The starting design is a 64-residue minibinder with an N-terminal loop and two helices, set against the UPF0102 protein GCM10007977_022110 from Dactylosporangium.

Target: MAESRAMTHHNQIVAGYGERLAGRYLVSQGLVILDRNWLTPRGELDLIARDGPDVVFVEVKTRRSVRYGGPAEAVVPSKARRVRRLALQWLASNDASYRNVRFDVVSILLSRPIAVQHLRGAF

Starting binder: NEDEELENYPPEEKKKLIKAYKKAIKNETKVVKEAIKAGDIEKVEMNFPILVALITDLIELEKQ

Predicted starting complex, target first:
């Protein structure tokens, strides 16, 4: 019980660090961060960025070891639908002007050095 | 309960969400049409699945 709660807290810290690394990576690639950790009662969007005329919603996956997943960067269909619904809510709430929407995955491996994989249009 | 709230949107929120989907579908349709005219296969392959996903999401949302 206590171990499970401690693991949950630790995973949240690791996820937050990964999201910061993903944000820096996206900026280095020319994207402009519009929002992060956008919370609603129905879920959360990790990172929201502008890539030229497009708005990109980025799911961040953070892991400490390659053994925890290969291209597990895939987003299962039910999660993909939820993220897309949240994304459209964000767009409406911000009265955003955009040409296109895109849904990306950024995978962060906490290795030496940090490894970043960016899957454009992943879902 | 809380799980039902996650599935059922208040009518006003649902209406706004439907509008947002229709706007996104219109924009994505234009992008795909332009890519086809330009013969830009990579852009079609990138954007056509997004269009399909948005349309299926809207159909499912309107059934609720």

The binder's loop and the E13 of helix 1 gather around target R42. Further along helix 1, L17, A20 and Y21 cover target L88, while N27 through E34 follow the target's Y98–N100 loop. On helix 2, I50 lies against target R102, and D57 forms salt bridges with target R81 and R84. All structures and effects here are computed from predicted interfaces, not measured.

## Mutant 1: L54Q

L54Q is predicted to bind more weakly than the parent. The helix 2 leucine only grazes target L88 and V101, and with glutamine the complex cannot be placed reliably, so the contacts offer little explanation. Leucine stays.

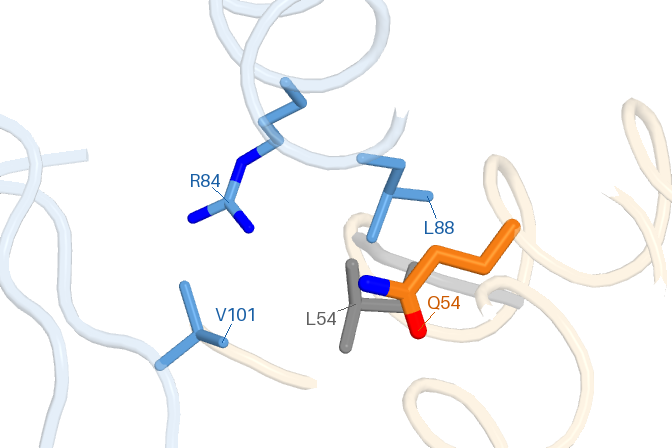
L54Q near target R84, L88 and V101, with the old side chain in gray, the new one in orange and target residues in blue. These views use one predicted model apiece and draw its polar contacts as dashes; a bond that most other predictions lack is treated as absent in the text.

## Mutant 2: L17F

L17F is predicted to impair binding severely. The helix 1 leucine rests against target L88, whereas phenylalanine leaves the binding mode uncertain. A rigid ring may be too bulky for this spot, and the change is dropped.

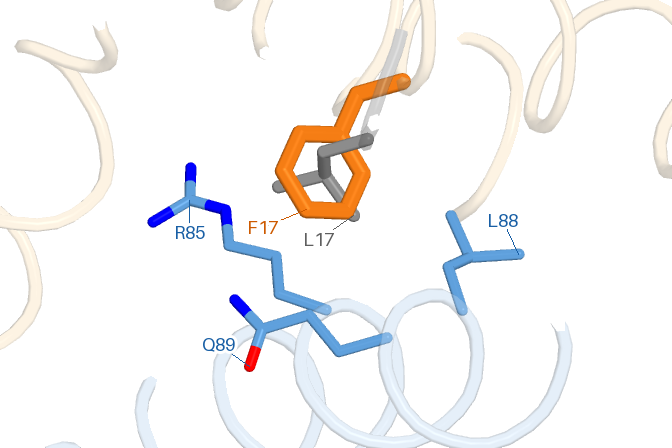
L17F with target R85, L88 and Q89.

## Mutant 3: I50K

By the score, I50K is superior to the parent. Isoleucine on helix 2 leans on target R102. Lysine instead lies along target F103 and hydrogen-bonds to the backbone of V101, probably because it offers a long nonpolar stem with a donor at the tip. Elsewhere, binder L6 meets target R85, and Y9 and L17 engage target Q89. This mutant becomes the parent.

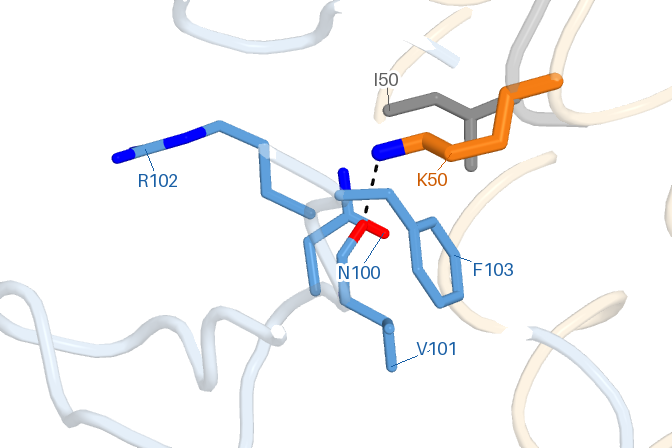
I50K with target N100, V101, R102 and F103.

## Mutant 4: T56E

T56E is predicted to be harmless, though no improvement. Neither residue at this helix 2 position holds a lasting contact with the target. Binder L17 loses touch with target L88 and Q89 without evident cost. The parent keeps threonine.

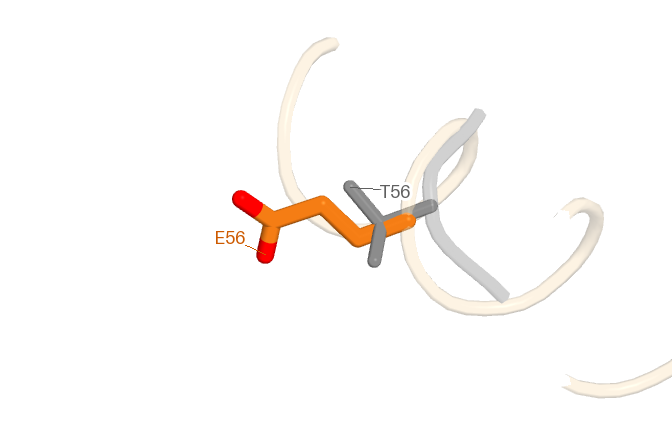
T56E, with no target residue close enough to draw.

## Mutant 5: L17I

With L17I, the design is predicted to bind more weakly. Leucine reaches target L88 and Q89, but isoleucine reaches only Q89, and binder A24 also comes off L88. Given the phenylalanine result, the position seems to depend on shape as well as hydrophobicity. Leucine is retained.

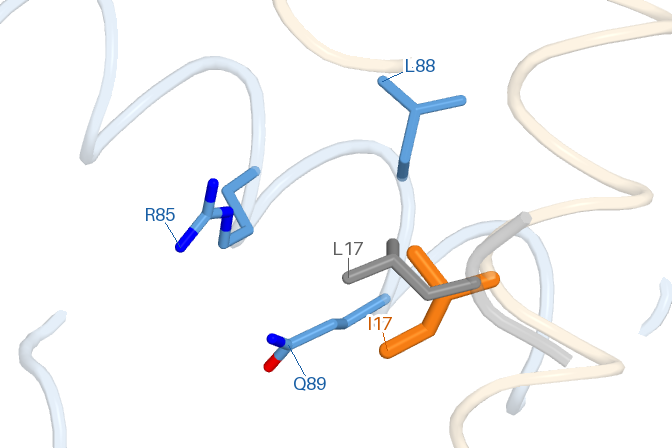
L17I with target R85, L88 and Q89.

## Mutant 6: A53S

A53S is inferior by the score. Alanine on helix 2 sits against target R84, while serine only brushes R81 and R84. The binder shifts, gaining some backbone hydrogen bonds but pulling A20 off target L88 and Y21 off target R85. A methyl group may suit the arginine's nonpolar stem better than a hydroxyl does, and alanine stays.

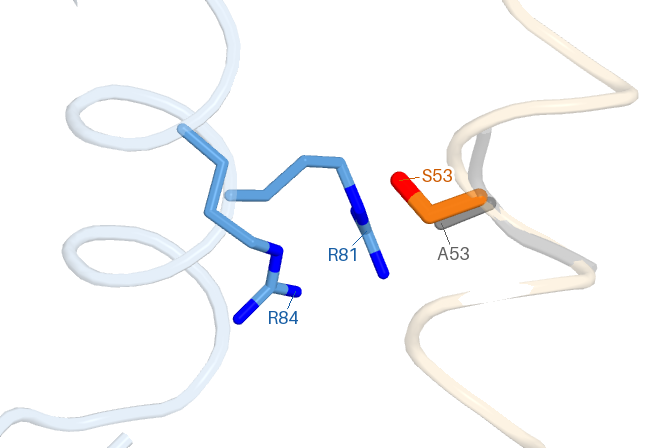
A53S with target R81 and R84, the old binder laid onto the new pose.

## Mutant 7: N1H

N1H leaves predicted binding about the same. The binder's first residue has no persistent partner on the target as either asparagine or histidine. The parent is unchanged.

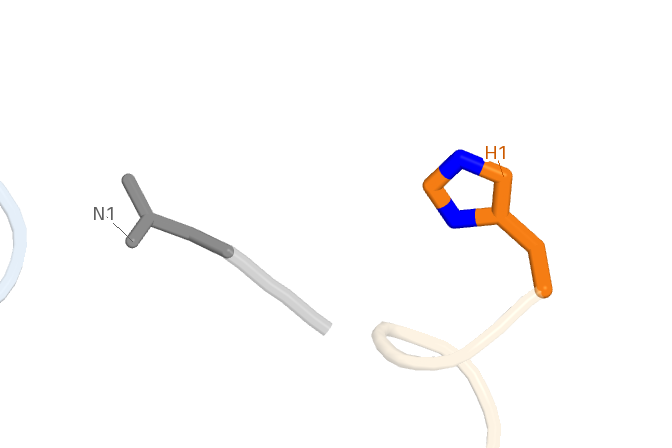
N1H, with the old binder laid onto the new pose and no target residue close enough to draw.

## Mutant 8: E60Q

E60Q is predicted to be neutral. Glutamate on helix 2 just skims target R85, and glutamine hydrogen-bonds to target R81. The new bond may merely offset the loss of a negative charge near these arginines. It is not carried forward.

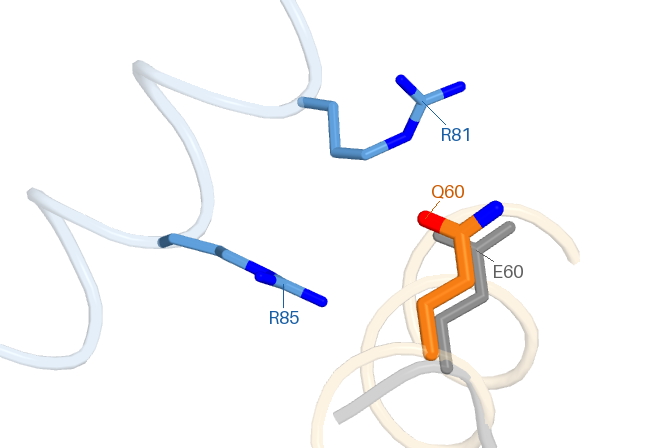
E60Q with target R81 and R85.

## Mutant 9: P10M

The score puts P10M level with the parent. The loop proline has only a glancing contact with target R42, and methionine makes none that lasts. The hydrogen bond from binder Y9 to target Q89 also disappears, apparently without penalty. Proline remains.

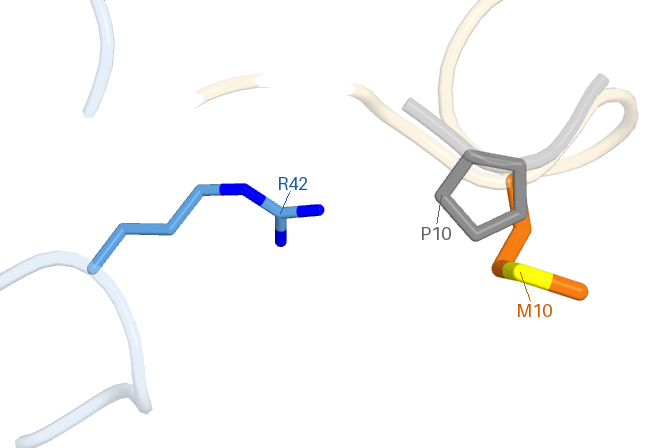
P10M with target R42.

## Mutant 10: Y9R

Y9R is predicted to be very harmful. The loop tyrosine lies against target R42 and hydrogen-bonds to Q89, while the arginine mutant has no dependable docked arrangement. Replacing an aromatic ring with a positive charge beside R42 plausibly trades packing for repulsion. Tyrosine is kept.

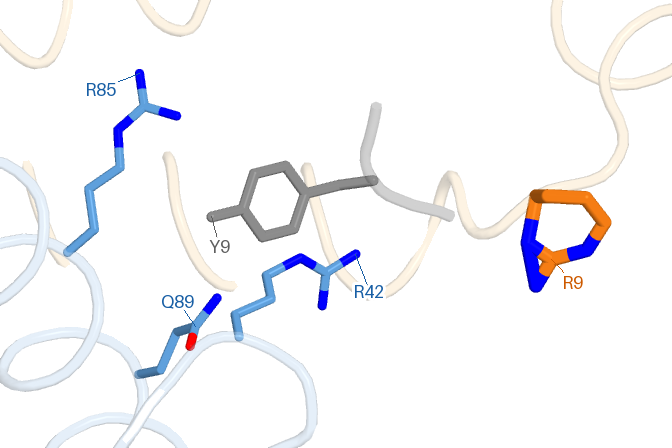
Y9R laid onto the earlier design's pose, with target R42, R85 and Q89.

## Mutant 11: L54N

L54N is predicted to improve binding. Leucine lightly touches target R84 and L88, and asparagine has no consistent target contact, so the effect is probably indirect. Binder A20 moves from target L88 to A92, K50 gains a hydrogen bond to the backbone of target F123, and D57 forms a salt bridge with target R85.

Polarity alone is an unlikely explanation, since glutamine fared worse here, albeit before I50K. The shorter side chain may let the helices settle differently. This mutant is the new parent.

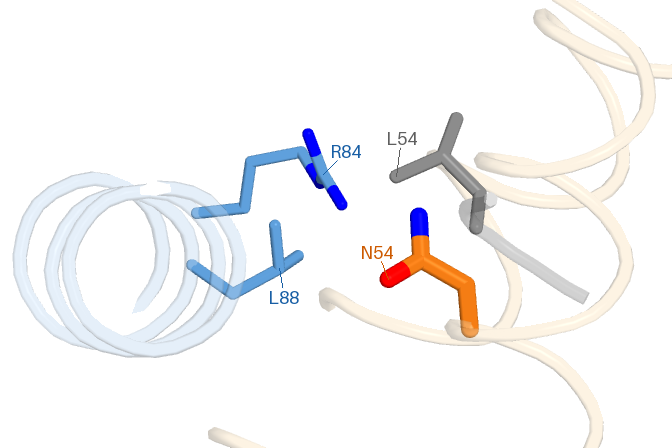
L54N with target R84 and L88.

## Mutant 12: Y21D

Y21D is predicted to bind far more weakly. The helix 1 tyrosine covers target L88, and with aspartate no trustworthy pose emerges. A short, charged side chain is probably a poor substitute against a leucine, even with arginines nearby. The change is discarded.

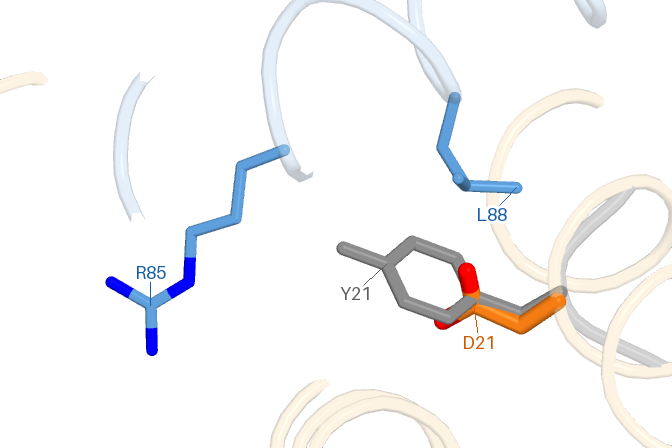
Y21D laid onto the earlier design's pose, with target R85 and L88.

## Mutant 13: E7D

E7D is predicted to bind more tightly. The loop glutamate has no regular partner, but aspartate nestles against target R42 and forms a salt bridge with it. Since the charge is unchanged, the shorter side chain likely positions the carboxylate better. The backbone of binder E4 also gains a hydrogen bond to target R85, while K50 loses its bond to F123. E7D joins the parent.

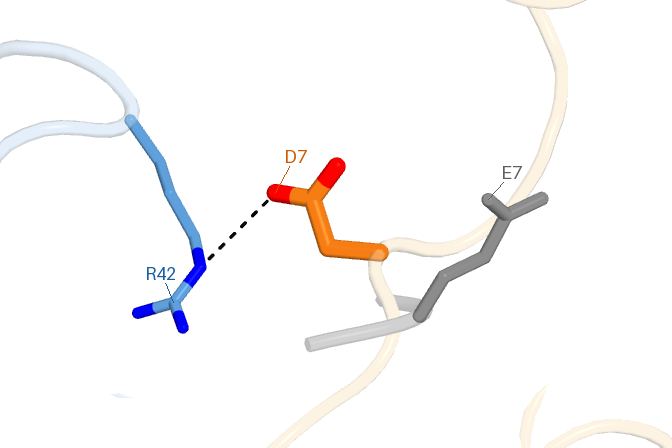
E7D with target R42.

## Mutant 14: N54L

N54L, which restores the original leucine, is far inferior by the score. Asparagine now grazes target L88, and leucine grazes R84. Binder A20 and Y21 recover their old contacts with target L88 and R85, but D7 loses target R42 and E4 loses R85. This suggests that position 54 influences how the distant loop sits. Asparagine stays.

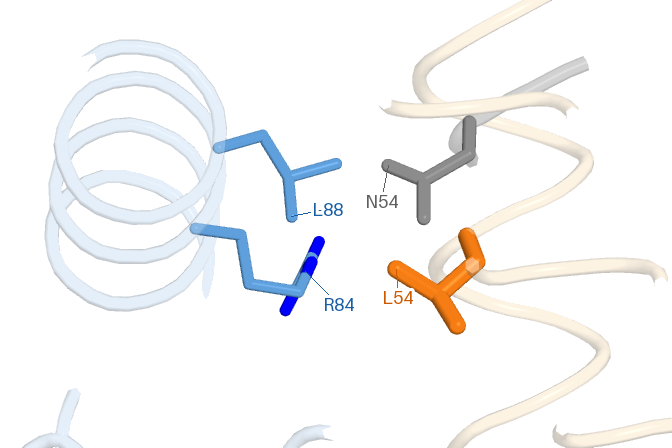
N54L with target R84 and L88.

## Mutant 15: N8I

N8I is predicted to be harmful. Both side chains are at the very edge of contact with target R42, so the interface does not explain the loss. Isoleucine may disfavor the shape of the binder's loop, and it is not adopted.

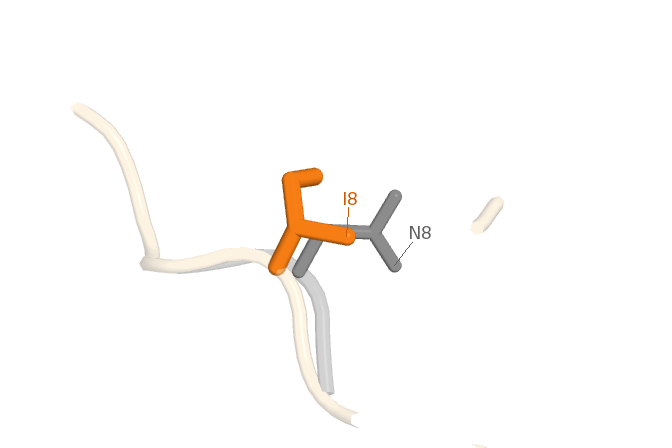
N8I, with no target residue close enough to draw.

## Mutant 16: M46I

M46I is predicted to impair binding. Methionine on helix 2 reaches target G121, and the shorter, branched isoleucine apparently cannot. Binder V31 and N47 also let go of target N100, and a regained bond from K50 to target F123 does not seem to compensate. Methionine is kept.

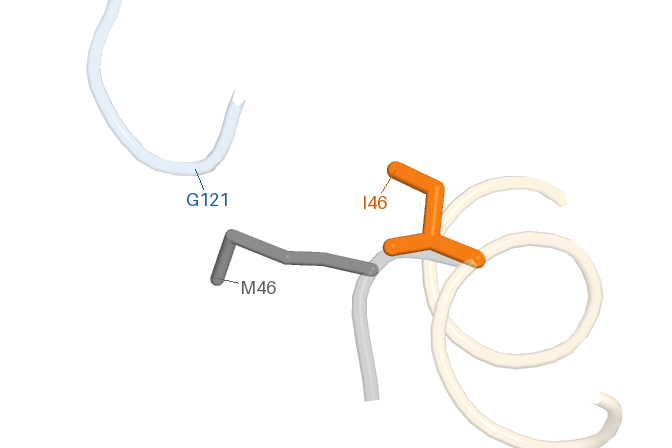
M46I with target G121.

## What the target wants

The best design carries E7D, I50K and L54N. It is far superior to the start by the score, and its interface is predicted with confidence.

Final binder: NEDEELDNYPPEEKKKLIKAYKKAIKNETKVVKEAIKAGDIEKVEMNFPKLVANITDLIELEKQ

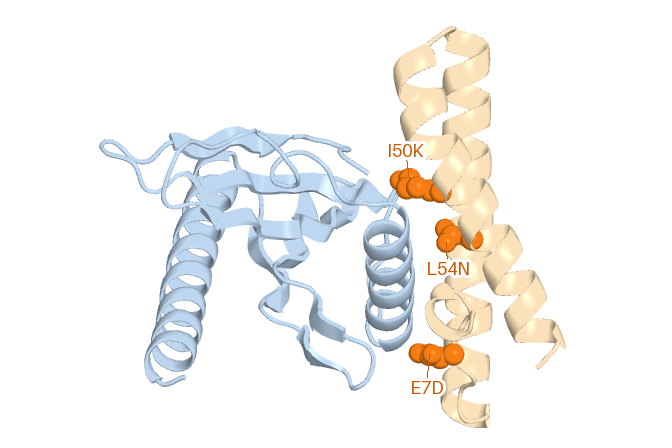
The final complex, with the target in pale blue, the binder in pale orange and the side chains that differ from the start as orange spheres.

Around target R42, the predictions favor a short acid at binder position 7 and tyrosine at 9, alongside the untested E13 salt bridge. Target L88 calls for nonpolar cover from leucine at 17 and tyrosine at 21. On helix 2, they favor methionine at 46 to reach target G121, lysine at 50 for the V101 backbone and F103, alanine at 53, and asparagine at 54, which seems to act indirectly.

Also untested but part of the modelled interface are binder D57, paired with target R85, and the hydrogen-bonding K23, N27 and N47 along the target's A96–N100 loop. Positions 1, 10, 56 and 60 tolerate the one change tried at each.

The predictions argue most strongly against arginine at 9, phenylalanine at 17, aspartate at 21 and a return to leucine at 54. They also disfavor isoleucine at 8, 17 or 46, serine at 53 and, in the starting design, glutamine at 54.